Designing a minibinder against a MucR family regulator

The target was a MucR family transcriptional regulator from Alphaproteobacteria.

Target sequence: MEQKSEITDMVVEIVSAYVGNNAVSPNDVPSLIQSIYGALNGLSNAATAEPAQPQTPAVSVKKSISDEYIVCLEDGRKFKSLKRHLRTKYNMSPEDYRAKWNLPKDYPMVAPSYAAARSDLAKQMGLGQGGRQKPSPARATRRKAAQ

Starting binder sequence: NGGGKKEKKEEKEEKEEQEFMQDSMAKLIRRVRKLLKLPLSKSQLKYVGTMIQVLFAMAEDLEFTPELAELSREIHELIRDLFKSMREYKKENQ

This is the structural model for those sequences.
């Protein structure tokens, strides 16, 4: 409220001084007001905008993926899965993390050997899980995603 | 400095949580290893498989340390022993 009023007062003062010293058509006054208001808002936004912090990854993206762990680009710490670390420490989703570092959409959040071992175990145990991973075009994908 | 002190407290709590979970994993590994020395039924083999899946889930949330690397090697040994027991069960029960 006070900040908006302050900008409005500055716009009035600047416009009054400008039209007092320059010939301005009455039809141009609204555009002049909007231009000055936008400029002052832009300066205020720029003044409150922090400069972008340098984004240097803790390790190279290629070296961040190891068979048994993934190195977090934010801090260099190693995890079998990044998901909880990113959420709890940095309040980032995997999508936010991939976007920040310009990573491919398929960049792994889980170490390859961990994912493979877990999949292998589930496959061996899932063979007895009702034996109903029958190929059924539409229905099976929903049930499989739930598992 | 106050910033350093707060971070140090959080780091200590993370370290304590990590150590507690690693100790819990070690205890569960020992129990599973003992079970796999017995002739197990089909349902008991599935239960052991579930316990190993819990070990994977516990490891997922931890920082990778030399201690976790050792526990991970032990979990892989349990998986190999489980698969061996499952093959033996199938041969004896056709």
């Amino acid at each position: 409220m006070e900040q908006k009023s302050e900008i409005t007062d500055m716009v009035v003062e600047i416009v009054s001084a400008y039209v007092g010293n320059n010939a301005v058509s009455p039809n141009d006054v609204p555009s002049l007001i909007q231009s000055i208001y936008g400029a002052l808002n832009g300066l205020s936004n720029a003044a409150t905008a922090e400069p972008a912090q340098p984004q240097t990854p803790a390790v190279s993206v290629k070296k961040s993926i190891s068979d048994e762990y993934i190195v977090c680009l934010e801090d260099g710490r190693k995890f079998k899965s990044l998901k909880r670390h990113l959420r709890t420490k940095y309040n980032m989703s995997p999508e936010d993390y991939r976007a920040k570092w310009n990573l491919p959409k398929d960049y792994p959040m889980v170490a390859p050997s961990y994912a493979a071992a877990r999949s292998d175990l589930a496959k061996q145990m899932g063979l007895g899980q009702g034996g109903r991973q029958k190929p059924s075009p539409a229905r099976a994908t929903r049930r499989k995603a739930a598992q | 400095n106050g910033g350093g002190k707060k971070e140090k407290k959080e780091e200590k709590e993370e370290k304590e949580e990590q150590e507690f979970m690693q100790d819990s994993m070690a205890k569960l590994i020992r129990r599973v290893r003992k079970l796999l020395k017995l002739p197990l039924s089909k349902s008991q083999l599935k239960y052991v498989g579930t316990m190993i899946q819990v070990l994977f889930a516990m490891a997922e949330d931890l920082e990778f340390t030399p201690e976790l690397a050792e526990l991970s090697r032990e979990i892989h040994e349990l998986i190999r022993d489980l698969f061996k027991s499952m093959r033996e069960y199938k041969k004896e029960n056709q």

All structures and binding outcomes described here were computed rather than measured.

The first candidate changed the binder's glutamate 60 to tryptophan and glutamate 63 to leucine. Glu60, in helix 2, had hydrogen-bonded to the target's Tyr114 and formed a salt bridge with Arg118, while Glu63, in the following loop, paired with Arg77. In the computational screen, these mutations were predicted to weaken binding greatly. No reliable pose emerged. Hydrophobic bulk may have been a poor match for these positively charged neighbors.

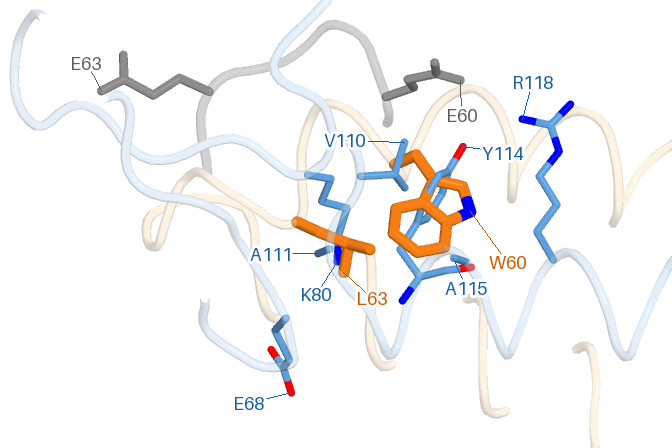
Glutamate 60 to tryptophan and glutamate 63 to leucine near target Lys80, Tyr114 and Arg118, with old side chains gray, new ones orange and target residues blue. Dashes in these pictures mark polar contacts in a single prediction; the text counts only contacts that most of the models share.

The next candidate changed glycine 49 to alanine and leucine 82 to glutamate. Both positions had grazed the target's Leu121, and Gly49 also Met125. The model suggested that affinity ended up far lower than before. It could not place the binder with confidence, perhaps because a charge beside a leucine was costly.

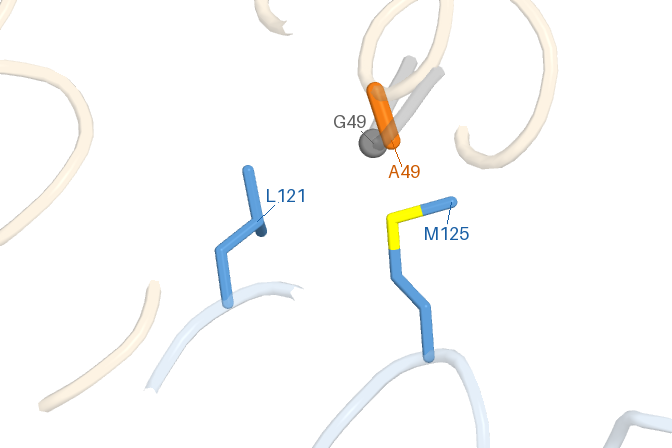
Glycine 49 to alanine beside target Leu121 and Met125.

Glycine 49 to alanine was then combined with glutamate 14 to arginine and glutamate 60 to aspartate. Glu14, in helix 1, had formed salt bridges with the target's Arg77 and Lys89. Predicted affinity roughly matched that of the current lead, still the starting design. Asp60 kept the glutamate's interactions and Ala49 packed against Met125, but Arg14 faced like charges, so gains and losses may have cancelled. Alanine 49 was evidently tolerable, which cast suspicion on the earlier Glu82.

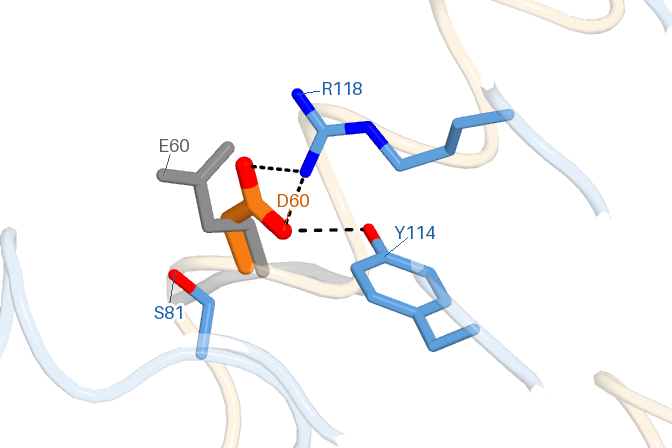
Glutamate 60 to aspartate beside target Ser81, Tyr114 and Arg118.

Another candidate changed alanine 59 to glutamine, serine 72 to leucine and phenylalanine 83 to tyrosine. Ala59 had brushed the target's Lys80, Ser72 had hydrogen-bonded to it, and Phe83 had rested on Leu121 and Gln124. With these mutations, binding would probably be compromised. The pose was uncertain, although leucine could not have supplied serine's side-chain hydrogen bond.

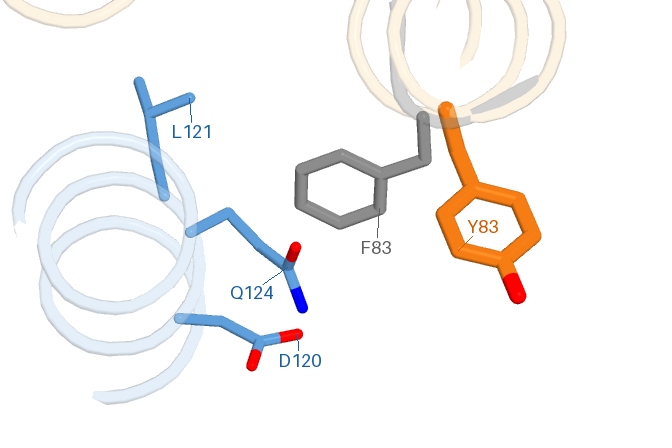
Phenylalanine 83 to tyrosine near target Asp120, Leu121 and Gln124.

Next came glutamate 14 to lysine, glycine 49 to alanine and phenylalanine 64 to valine. The loop residue Phe64 had packed against the target's Glu68, Tyr69, Lys78 and Lys80, with a backbone hydrogen bond to Lys78. The set was computed to be unfavorable for binding and gave no dependable pose. Since a positive residue at 14 and alanine at 49 had been tolerated together, losing the ring was the likeliest cause.

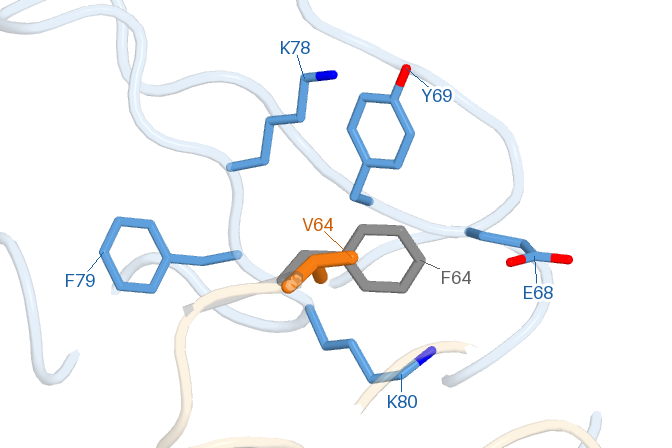
Phenylalanine 64 to valine among target Glu68, Tyr69, Lys78 and Lys80.

Phenylalanine 56 to arginine was paired with glutamate 63 to histidine. Phe56, in helix 2, had nestled among the target's Tyr114, Ala117, Arg118 and Leu121, and Glu63 had paired with Arg77. Predicted engagement of the target waned sharply. No convincing complex formed, plausibly because arginine brought positive charge into a largely nonpolar site beside Arg118.

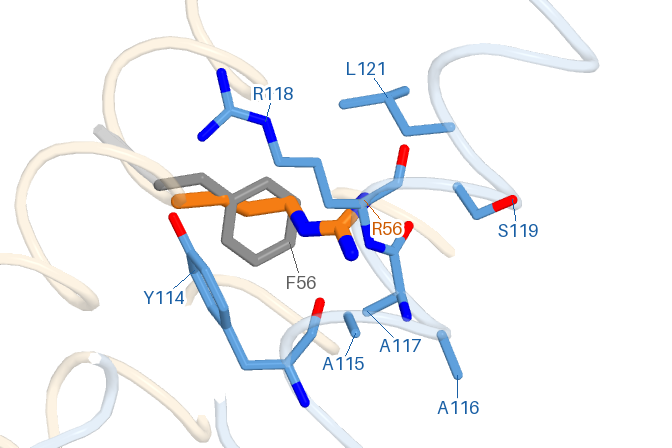
Phenylalanine 56 to arginine near target Tyr114, Ala117, Arg118 and Leu121.

The following candidate changed glutamate 60 to leucine, glutamate 63 to aspartate and phenylalanine 83 to glutamine, altering the partners of the target's Arg118, Arg77 and Leu121, respectively. The screen predicted weaker binding. Without a trustworthy pose, the effects of a greasier residue at 60, a shorter acid and a missing ring could not be separated.

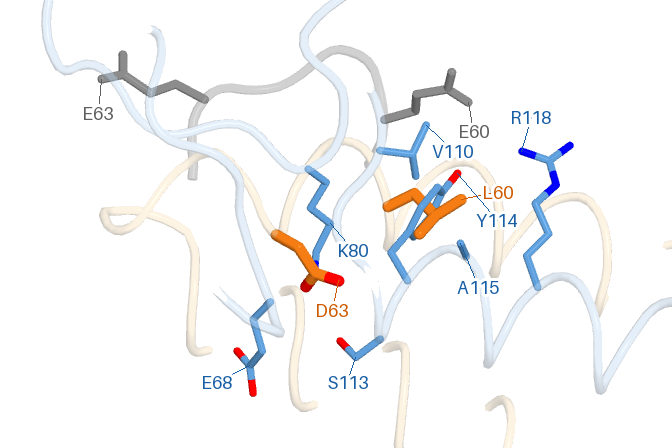
Glutamate 60 to leucine and glutamate 63 to aspartate near target Lys80, Tyr114 and Arg118.

Glutamate 17 to lysine was then tried with phenylalanine 64 to tyrosine. Glu17, in helix 1, had made no lasting contact, while Phe64 lay against the target's Tyr69 and Lys78. The model put affinity higher than before, and this became the current lead. Tyr64 preserved the ring's contacts, Lys17 brushed the target's Gln34 and Tyr37, and the binder's Lys27 now met target Val12. A hydroxyl may have suited the charged surroundings of position 64, but neither mutation was tested alone.

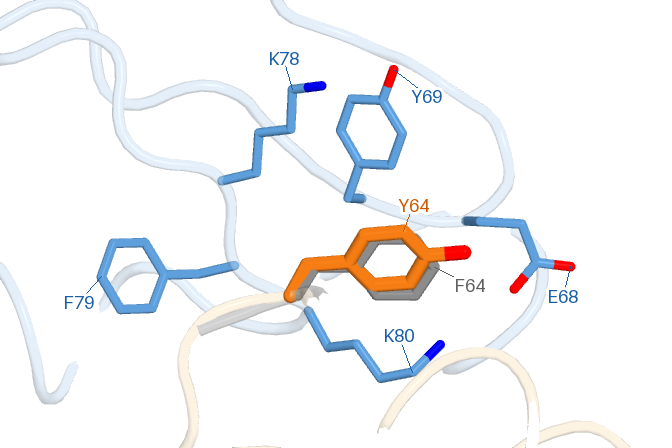
Phenylalanine 64 to tyrosine among target Glu68, Tyr69, Lys78 and Lys80.

On that lead, helix 1 received leucine 28 to phenylalanine and arginine 31 to lysine. Leu28 had packed on the target's Val12 and Val15, while Arg31 formed a salt bridge with Glu13 and a hydrogen bond with Ser16. Predicted affinity decreased relative to the current lead. The pose changed, with Phe28 on the target's Met10, Ile36 and Leu40, and Lys31 paired with Glu6. These contacts apparently did not compensate for those lost.

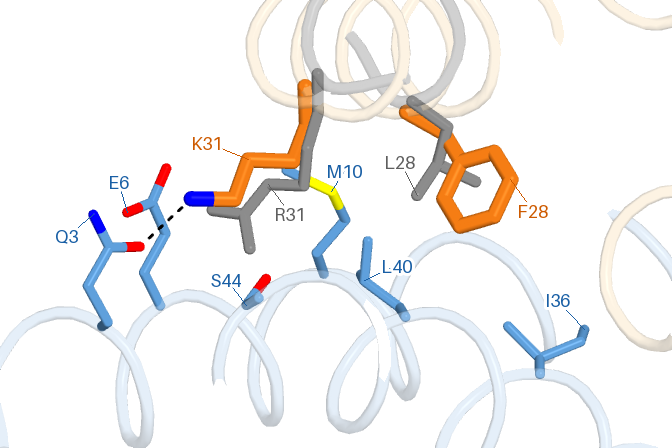
Arginine 31 to lysine and leucine 28 to phenylalanine near target Glu6, Met10, Ile36 and Leu40.

The next mutations were glutamine 53 to methionine and tyrosine 64 to leucine. Gln53 had touched the target's Pro26, Leu121 and Met125, and Tyr64 had spanned Glu68 to Lys80. Binding would probably suffer from this pair. Met53 exchanged Met125 for Arg118, while Leu64 kept the backbone hydrogen bond but lost Glu68 and Lys80. As with valine, an aliphatic side chain seemed a poor substitute for a broad ring.

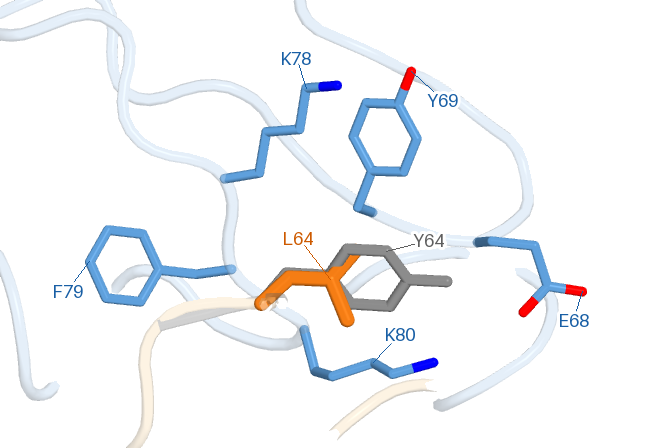
Tyrosine 64 to leucine among target Glu68, Tyr69, Lys78 and Lys80.

Glutamine 53 to alanine came next, with leucine 62 to alanine. Gln53 had lain on the target's Pro26, Leu121 and Met125, and the loop residue Leu62 had lightly touched Phe79 and Lys80. The pair was computed to be highly unfavorable for binding. No pose was credible; the truncations may have removed both packing surface and support for the loop.

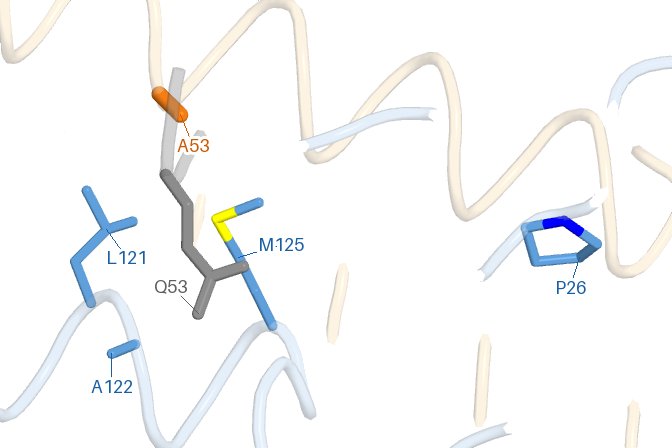
Glutamine 53 to alanine near target Pro26, Leu121 and Met125.

Another candidate changed alanine 59 to tyrosine and leucine 68 to tryptophan. Ala59 had only skimmed the target's Lys80, and Leu68, in helix 3, had no persistent contact. Modelled engagement fell steeply. The binder found no settled position, possibly because the large rings crowded the region around Lys80.

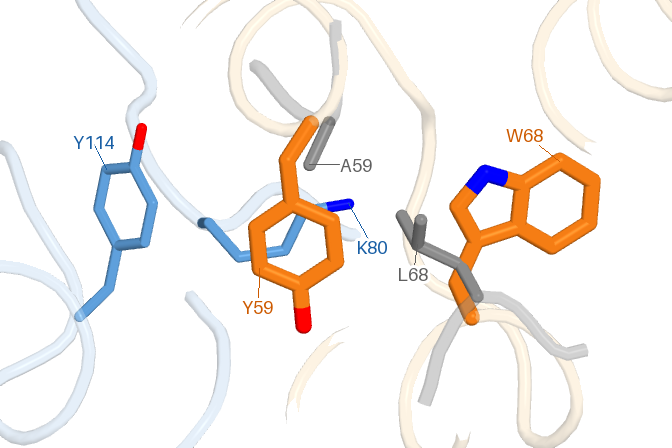
Alanine 59 to tyrosine and leucine 68 to tryptophan near target Lys80 and Tyr114.

Lysine 6 to glutamate accompanied glutamate 60 to methionine. Lys6 had grazed the target's Thr48, while Glu60 engaged Ser81, Tyr114 and Arg118. In the screen, these mutations were predicted to weaken binding. Glu6 made no stable contact, and Met60 still packed on Ser81 and Tyr114 but lost the hydrogen bond and salt bridge. A long side chain with nothing to offer these polar groups may have been a burden.

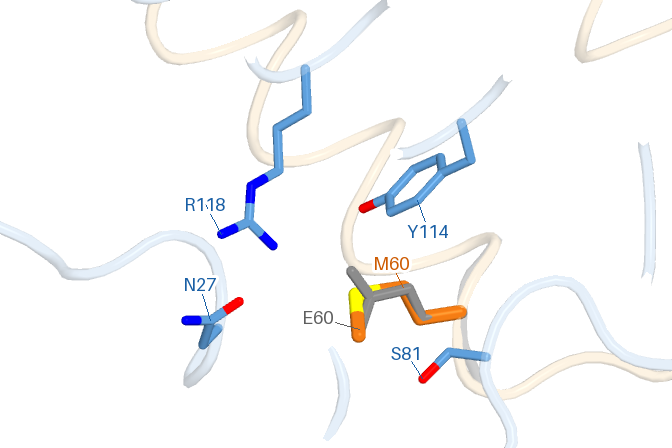
Glutamate 60 to methionine beside target Ser81, Tyr114 and Arg118.

Arginine 31 to tyrosine was combined with glutamate 63 to tryptophan. Arg31 had engaged the target's Glu13 and Ser16, and in this lead Glu63 packed on Arg77 and Phe79. The model suggested much lower affinity than before. It gave no reliable pose, but both mutations had removed a charge complementary to the nearby target surface.

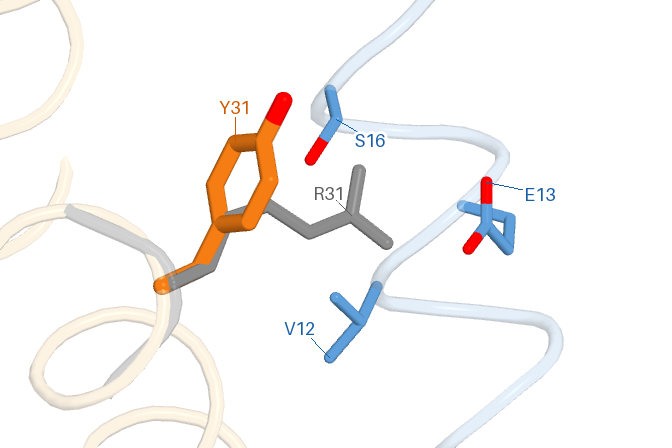
Arginine 31 to tyrosine near target Val12, Glu13 and Ser16.

The next candidate returned lysine 17 to glutamate and changed histidine 76 to phenylalanine. Lys17 had brushed the target's Gln34 and Tyr37, and His76, in helix 3, had rested on Ala117. Predicted affinity dropped far below that of the current lead. The pose was unresolved, and those modest former contacts did not explain so large a loss.

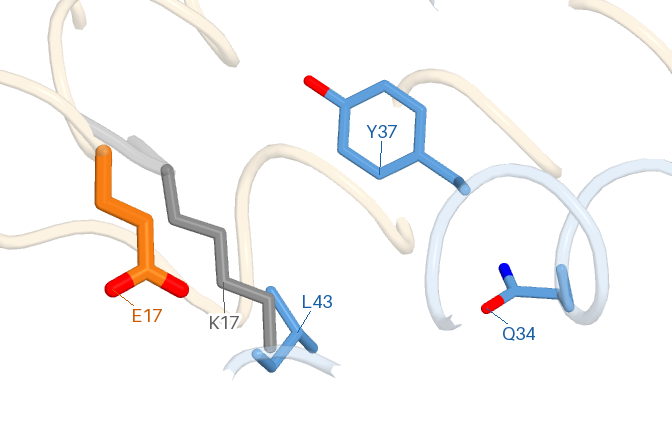
Lysine 17 to glutamate near target Gln34, Tyr37 and Leu43.

Isoleucine 52 to phenylalanine, glutamine 53 to glutamate and isoleucine 79 to glutamine followed. Ile52 and Gln53 had packed on the target's Leu121, while Ile79 just reached Ala117. With these mutations, binding would probably be improved, and the candidate became the current lead. Phe52 stayed on Leu121, Glu53 kept Pro26 and Leu121 but lost Met125, and Gln79 hydrogen-bonded to the backbone of Ala117. The new bond and the larger packing surface were both plausible contributors.

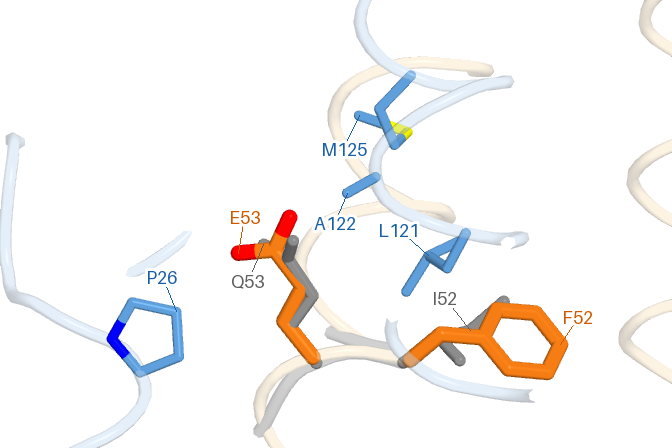
Glutamine 53 to glutamate and isoleucine 52 to phenylalanine near target Pro26, Leu121 and Met125.

That lead received leucine 62 to asparagine and methionine 86 to phenylalanine. Leu62 had skimmed the target's Phe79 and Lys80, and Met86 had packed on Gln124 and Met125. The pair was computed to be unfavorable for binding. Asn62 retained only a light touch on Phe79, and Phe86 exchanged Met125 for Leu127. Flexible methionine may have fitted this surface better than a rigid ring.

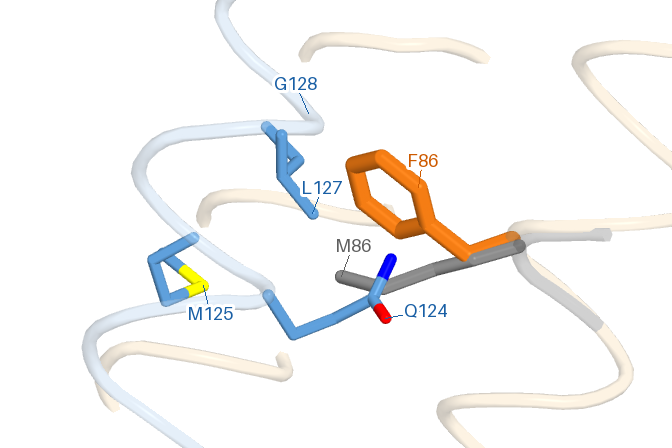
Methionine 86 to phenylalanine near target Gln124, Met125 and Leu127.

Lysine 46 to methionine was paired with glutamate 60 to alanine. Lys46, in helix 2, had packed on the target's Met125, while Glu60 hydrogen-bonded to Ser81 and Tyr114 and paired with Arg118. Predicted engagement intensified, and both mutations were kept. The pose shifted, and the binder's Phe20 left the target's Ile7, Thr8 and Val11. Met46 offered Met125 a nonpolar partner, while Ala60 simply packed on Tyr114. The salt bridge was therefore dispensable here, and the earlier tryptophan, leucine and methionine at 60 may have suffered from their bulk.

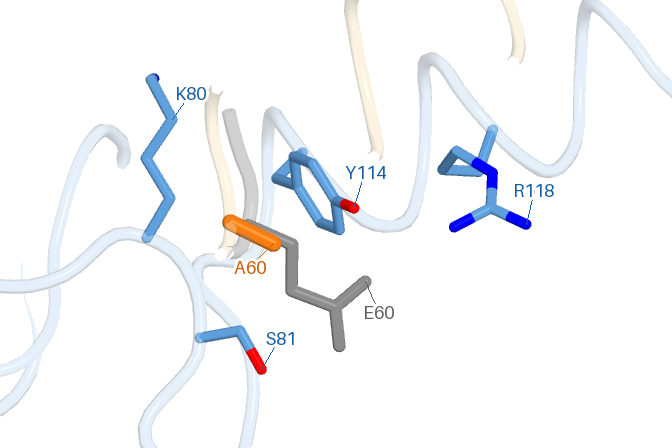
Glutamate 60 to alanine near target Ser81, Tyr114 and Arg118.

This candidate was the best overall, with a confidently modelled interface and predicted binding far better than at the start. It carried Lys17, Met46, Phe52, Glu53, Ala60, Tyr64 and Gln79.

Final binder sequence: NGGGKKEKKEEKEEKEKQEFMQDSMAKLIRRVRKLLKLPLSKSQLMYVGTMFEVLFAMAADLEYTPELAELSREIHELQRDLFKSMREYKKENQ

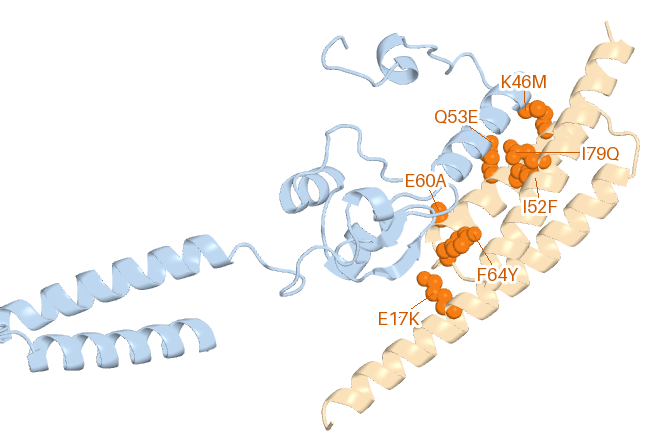
The final complex, with the target pale blue, the binder pale orange and side chains that differ from the start as orange spheres.

The predictions favored nonpolar packing along the target's helical surface from Tyr114 to Met125, with aromatic rings at binder positions 52, 56 and 83 around Leu121, and methionines at 46 and 86 against Met125. Polar contacts flanked this patch: binder Gln79 bonded to the backbone of target Ala117 and Ser72 to Lys80, while the acids at 14 and 63 paired with Arg77, and Asp61 with Arg84. Position 64 favored an aromatic ring, with its backbone bonded to the target's Lys78, and position 60 accepted alanine or an acid.

The predictions disfavored large hydrophobic residues at 60, bigger residues at 59, aliphatic residues at 64, a positive charge at 56, an acid at 82, and replacement of Leu62 or Glu63. Because mutations were always tested in groups, each of these preferences remained an inference.